# Substitutions in a nanobody against a Novosphingobium protein

The target is a limonene-1,2-epoxide hydrolase domain-containing protein from Novosphingobium.

Target sequence: MPSPSETVCAFLARWEKPGDLYAAFDDYFTPETVWENVGWATTVGADEANALNRGYEEALGMTAIRVENLAVAEVGNKVLTERIDHIIGKDGEAMISPHVMGIFEVEDGRITAWRDYFDTRTYAPPE

Starting nanobody, numbered sequentially along the chain: QVQLVESGGGLVQAGGSLRLSCAASGFTLRNSISAWFRRAPGKEREFVAAIMPGDVRTFYTDSVKGRFTISRDHAKNTVSLQMNSLRPEDTAVYYCATFDPRKITYYWGQGTRVTVSA

This is the structural model for those sequences.
Amino acid sequence: MPSPSETVCAFLARWEKPGDLYAAFDDYFTPETVWENVGWATTVGADEANALNRGYEEALGMTAIRVENLAVAEVGNKVLTERIDHIIGKDGEAMISPHVMGIFEVEDGRITAWRDYFDTRTYAPPE
Amino acid sequence: QVQLVESGGGLVQAGGSLRLSCAASGFTLRNSISAWFRRAPGKEREFVAAIMPGDVRTFYTDSVKGRFTISRDHAKNTVSLQMNSLRPEDTAVYYCATFDPRKITYYWGQGTRVTVSA
């Protein structure tokens, strides 16, 4: 049985193959999985997550995400990641490469909860 | 009903400037991602620029960085693309798009043609 960190890393690695991202969410999420992009968007289950991903594909021209794991730590059933998520365009080159901190909760080889934290100052109005 | 209407396209000589505008009706741009895409003759539609909710973070394809600027005017509910130092390679139909990630909804305009002569 894969560890929680092995589950998360395998899930993230699926994003790099063009066309495989949507199946990865179907395979690794439960119907109740909450994916929170903190301060941005929240989805429940794979169908909502993939609708969000489809929207990014169509709005930004994304084809894949190449994840660079800078640090991964496992605490019980939680996995903490420091990542650079390289958003890949139709030419196969990275369009943007946000730096992200994520917390995943894993049970029985499935992701049950996931929160991504990133620099939200670009989205927040000035004080 | 939601509409996105682009304007400001036209014919310009290389080195010149144009400002494209996209007016949104039936939808408020403030909390959405606004983007510009372009389609050159015989090519696939490609990403040009995007501006995130909050209007601070912007993204550009490498070939336009330093030359193009995306911005929004919330009083007019418009997104604009200022295009400077234009090159013949920028010749395309330019499309406005908007995506609301909280509602998982997006819309496209009909496009405006930009022709850059040598």

Every structure and binding effect described here is a model's prediction, not a measurement.

## CDR2 and the target surface

The first candidate, M52D in the nanobody's CDR2, scores below the starting design. Neither can be placed reliably on the target, so there are no contacts to explain the drop, and methionine stays.

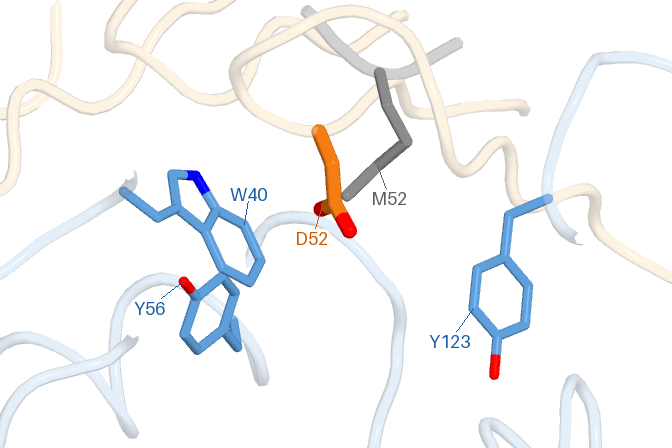
M52D with target W40, Y56 and Y123, showing the old side chain in gray, the new one in orange and target residues in blue. Throughout, dashed lines are the polar contacts of just the one model drawn; some don't hold up in repeat predictions, and the text doesn't count them.

A50S is predicted to stabilize the complex and is kept. The nanobody now takes a defined pose, with S50 hydrogen bonded to the backbone of target A59. The added hydroxyl plausibly anchors CDR2 to this helix while taking up little room.

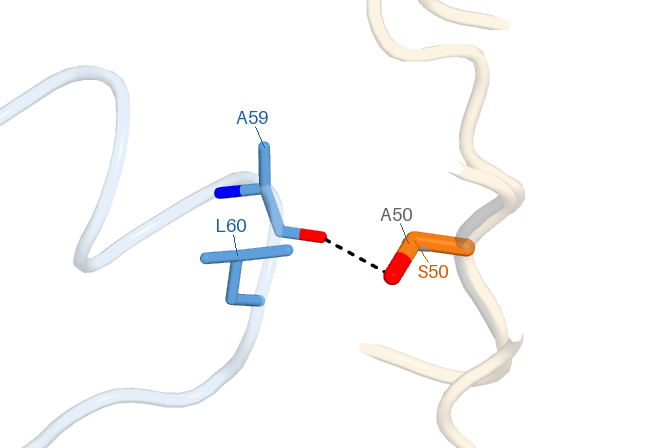
A50S beside target A59 and L60, with the old binder laid onto the new pose.

With R57F, computed binding goes up, and the substitution carries forward. Arginine lies against target I96 and T122; phenylalanine keeps both and reaches Y123. Binder I33 and M52 also pick up target L60, while binder P53 shifts from target Y123 to P125. A neutral ring probably suits this largely nonpolar patch better than a charge.

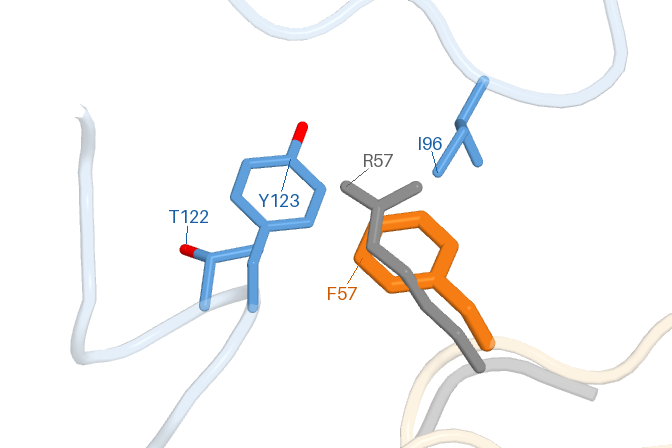
R57F with target I96, T122 and Y123.

## CDR3 and the target helix

Pairing F99W with P101V is expected to hurt badly. In the best design so far, F99 rests on target L52, G55 and Y56, and P101 on target W40 and Y56. The candidate has no reliable pose. Crowding is possible, but neither substitution can be singled out.

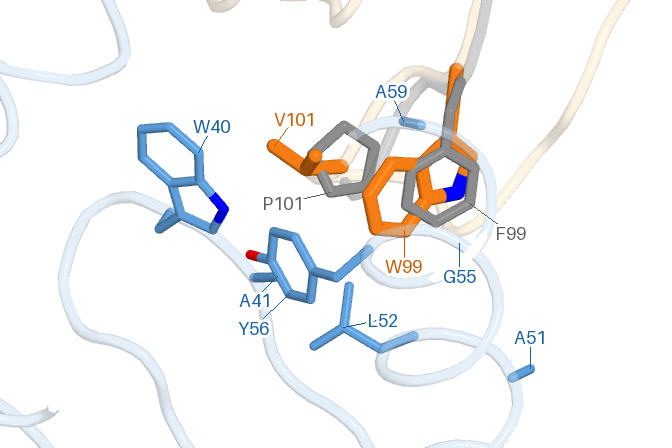
F99W and P101V among target W40, A41, L52, G55 and Y56.

M52I together with Y106M scores above the best design so far, and both are kept. Binder position 52 exchanges target L60 for Y123. At binder position 106, tyrosine's hydrogen bonds to the backbone of target G55 and A59 give way to methionine packing against E58 and A59. Those bonds appear dispensable here, though either substitution could supply the gain.

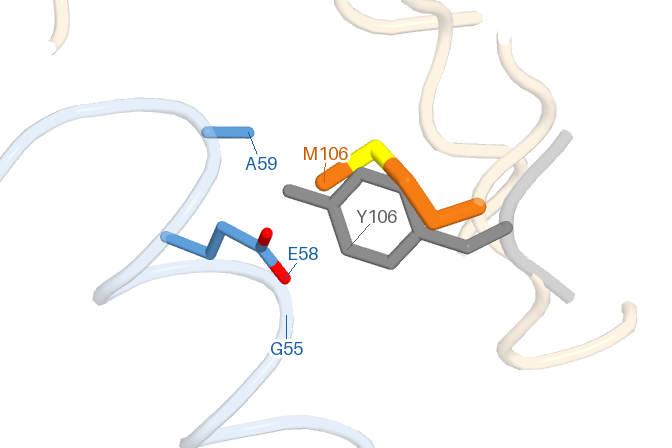
Y106M alongside target G55, E58 and A59.

## CDR2 between target L60 and Y123

S50R is predicted to destabilize the complex severely. Arginine retains serine's hydrogen bond to the target A59 backbone and adds one to L60, but binder F37 loses target E58 and binder F59 loses target L60. The long, charged side chain seems to make its contacts at its neighbors' expense.

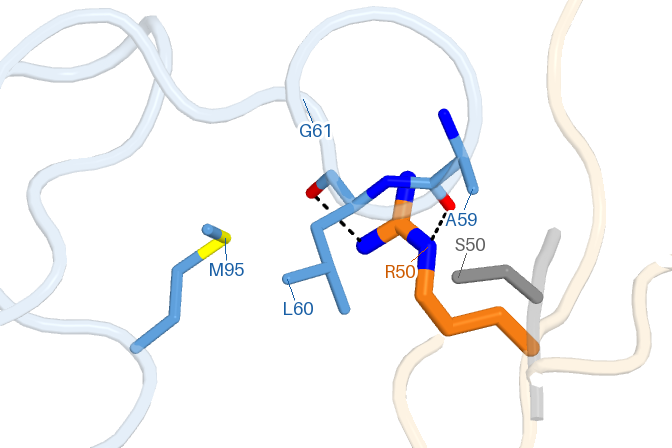
S50R with target A59, L60, G61 and M95.

Computed binding falls sharply with F59L. The binder's phenylalanine spans target L60, M95 and I96, whereas leucine reaches only M95. The broad ring probably bridges the helix and the neighboring loop in a way the smaller side chain cannot.

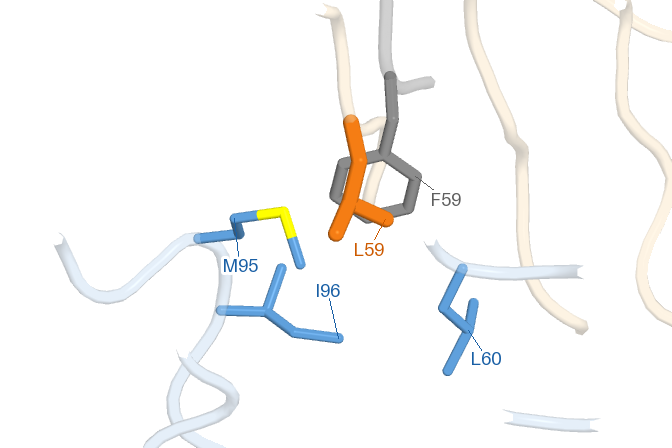
F59L facing target L60, M95 and I96.

P53G is expected to help, and it joins the design. Proline sits against target W40 and Y123, while glycine only grazes T122 and Y123. In exchange, binder I52 gains target W40 and binder R30 gains target E127. Freeing the backbone from proline's ring may let nearby residues settle more closely.

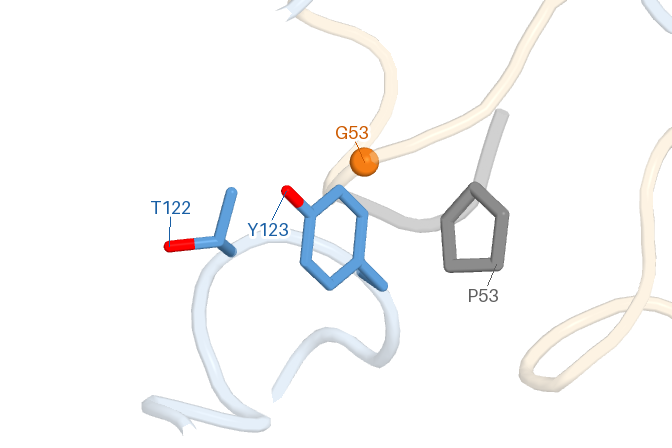
P53G near target T122 and Y123, with the old binder laid onto the new pose.

The reversion S50A scores far below the best design so far. Alanine cannot make serine's hydrogen bond and only brushes target A59 and L60. Binder R30, F37 and I52 also lose contacts, which supports the idea that this hydroxyl positions the wider interface.

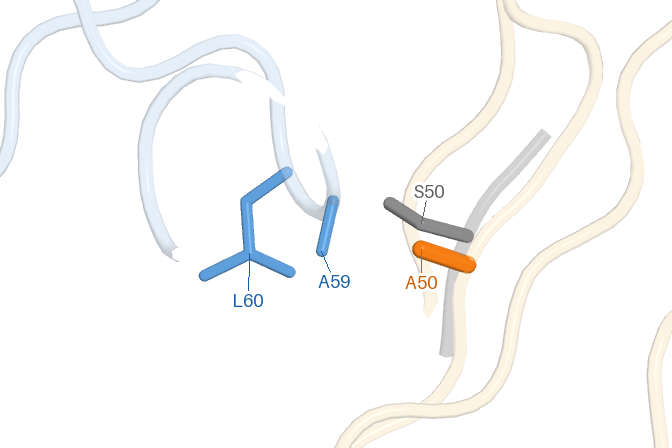
S50A next to target A59 and L60.

## Around target W40, M95 and the C-terminal tail

P101F leaves computed binding about the same, so proline stays. Phenylalanine keeps the contact with target W40 and adds A124, and binder G53 forms a backbone hydrogen bond with target Y123. These additions bring no clear predicted benefit.

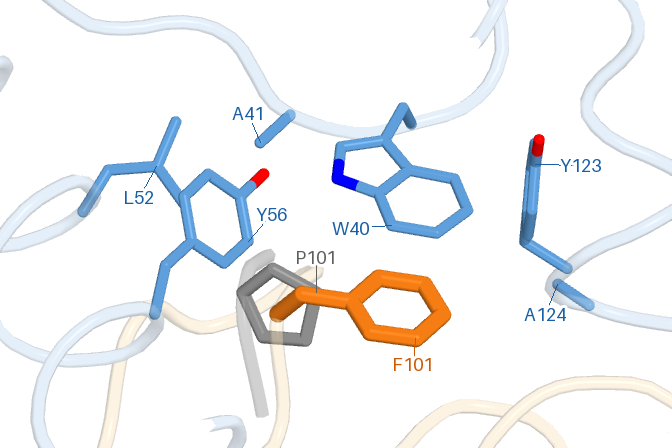
P101F amid target W40, Y56, Y123 and A124.

G54E is predicted to destabilize the complex. Glycine lightly touches target T122 and P125; glutamate merely skims A124, and binder R30 loses target E127. A negative charge near the acidic tail may be unwelcome, or the loop may need glycine's flexibility.

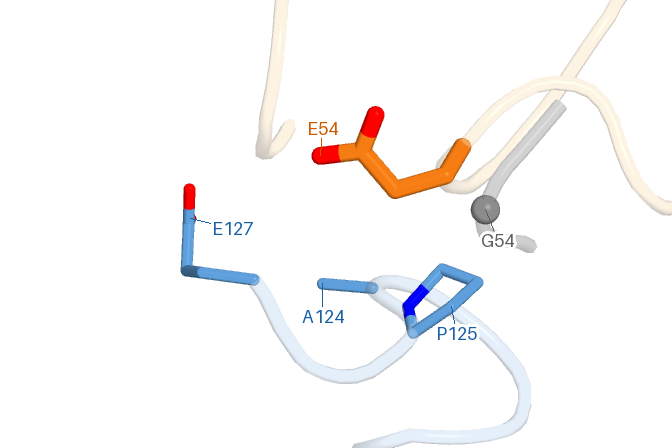
G54E by target A124, P125 and E127.

F59L, now made with G53 in place, scores below the best design so far. Leucine again keeps target M95 while losing L60 and I96. Binder F99 gains target A59, but binder S50 loses its hydrogen bond there. The more flexible CDR2 apparently does not make up for the missing ring.

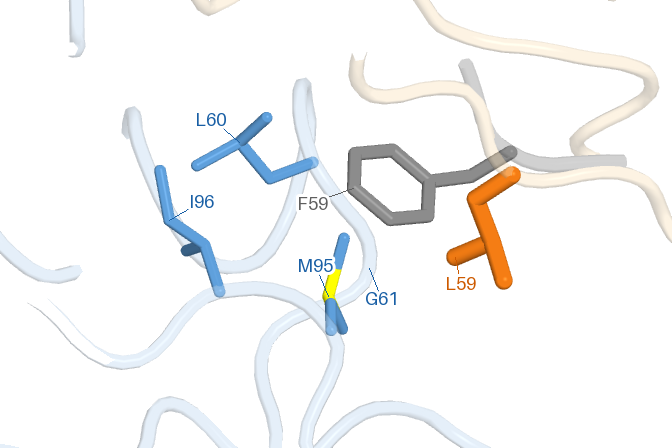
F59L with target L60, G61, M95 and I96.

Combining I52R and F99Y sends computed binding steeply down. Beforehand, I52 nestles against target W40, L60 and Y123, and F99 lies along the target helix; afterward, no dependable pose emerges. Both substitutions put polar groups into nonpolar contacts, a plausible cost, but their effects cannot be separated.

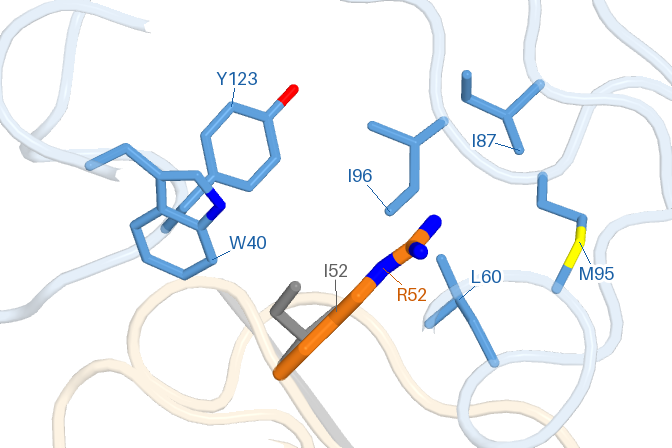
I52R laid onto the earlier design's pose, with target W40, L60, I87, M95, I96 and Y123.

F59V is expected to hurt. Like leucine, valine holds only target M95, and a new backbone hydrogen bond between binder G53 and target Y123 does not compensate. Being hydrophobic seems insufficient at this position without phenylalanine's reach.

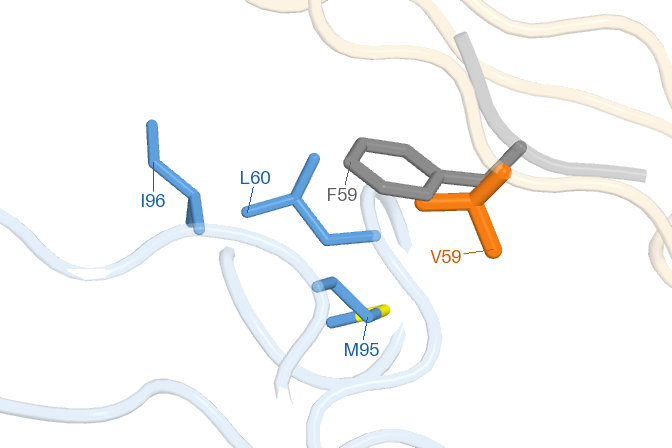
F59V opposite target L60, M95 and I96.

## CDR3 and CDR1 along the target's W40 loop and helix

P101L scores far below the best design so far. Leucine adds target Y56 and Y123 to proline's W40 contact, and binder I104 gains target A41. However, binder I52 loses target W40 and binder F99 loses target Y56. Since the larger phenylalanine is tolerated, leucine's branched shape is a likelier cause than bulk alone.

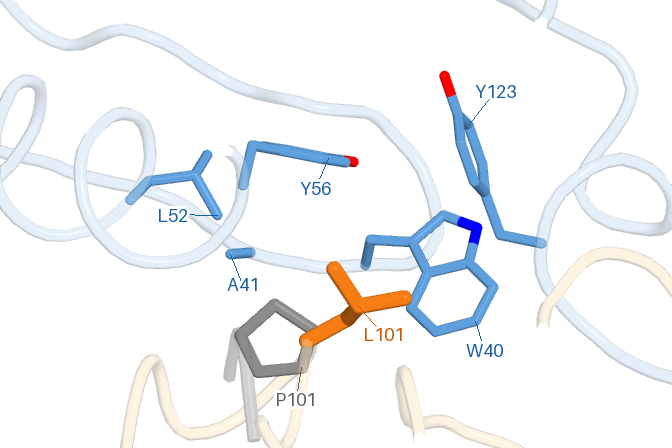
P101L among target W40, A41, L52, Y56 and Y123.

R102Q makes little difference to computed binding and is not adopted. Arginine hydrogen bonds to the backbone of target G39, whereas glutamine makes only glancing contact with W40 and A41. That bond, and the charge with it, probably contributes little.

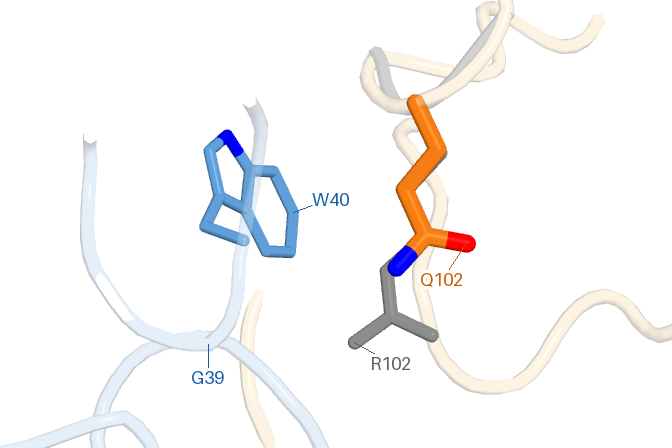
R102Q beside target G39 and W40.

In CDR1, I33F is predicted to destabilize the complex greatly. The ring keeps isoleucine's contacts with target Y56, A59 and L60 and adds W40 and Y123, while binder K65 forms a salt bridge with target D91. Yet binder I52 loses target W40, suggesting that the ring intrudes on space that is already well filled.

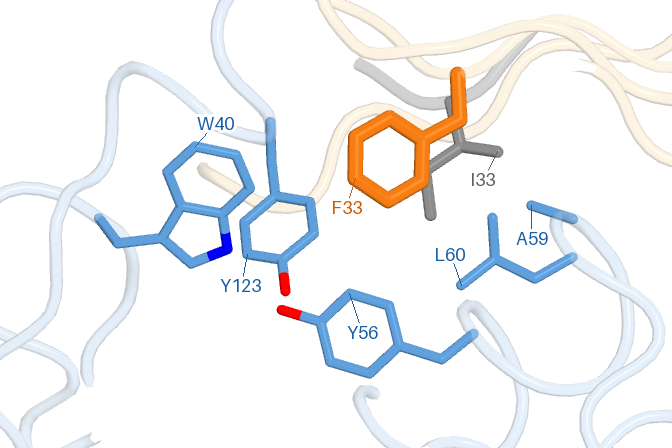
I33F against target W40, Y56, A59, L60 and Y123.

S50A with I104A is expected to hurt considerably. The serine hydrogen bond disappears, and binder position 104, which covers target E48, A51 and L52 as isoleucine, retains only A51. Binder F47 does gain target A59. Because S50A is very damaging alone, the cost of shortening I104 remains unknown.

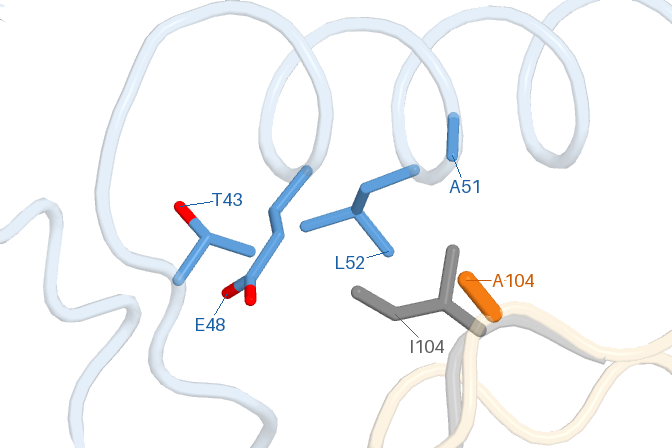
I104A with target T43, E48, A51 and L52.

## The whole interface

The best design overall carries A50S, M52I, P53G, R57F and Y106M. It scores far above the starting nanobody and has a confidently predicted interface.

Final sequence: QVQLVESGGGLVQAGGSLRLSCAASGFTLRNSISAWFRRAPGKEREFVASIIGGDVFTFYTDSVKGRFTISRDHAKNTVSLQMNSLRPEDTAVYYCATFDPRKITMYWGQGTRVTVSA

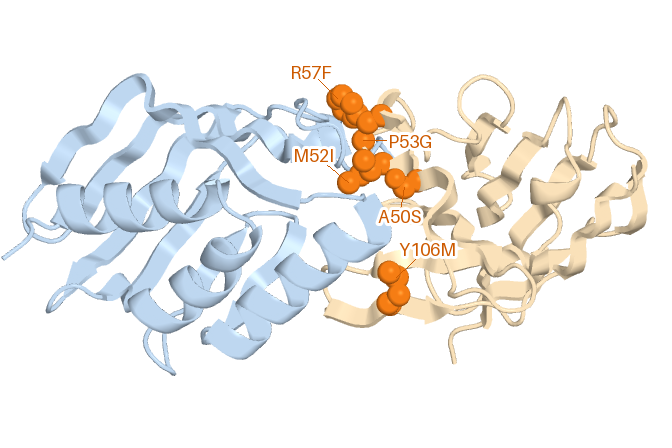
The final complex, with the target in pale blue, the binder in pale orange and side chains that differ from the start as orange spheres.

The predictions favor a mostly hydrophobic binding face with a small polar anchor: serine at binder position 50, bonded to the backbone of target A59. In CDR2, they favor phenylalanine at 59 to span target L60, M95 and I96, phenylalanine at 57 against target I96 and T122, and glycines at 53 and 54. Medium-sized nonpolar side chains at binder positions 33 and 52 fit the patch formed by target W40, Y56, L60 and Y123. Binder F99, I104 and M106 cover the target helix, although each is changed only alongside another substitution, so their individual requirements are less certain.

The predictions disfavor alanine or arginine at binder position 50, smaller aliphatic residues at 59, and acidic residues at 52 or 54. They also disfavor phenylalanine at 33 and leucine at 101, which touch more of the target but cost their neighbors existing contacts.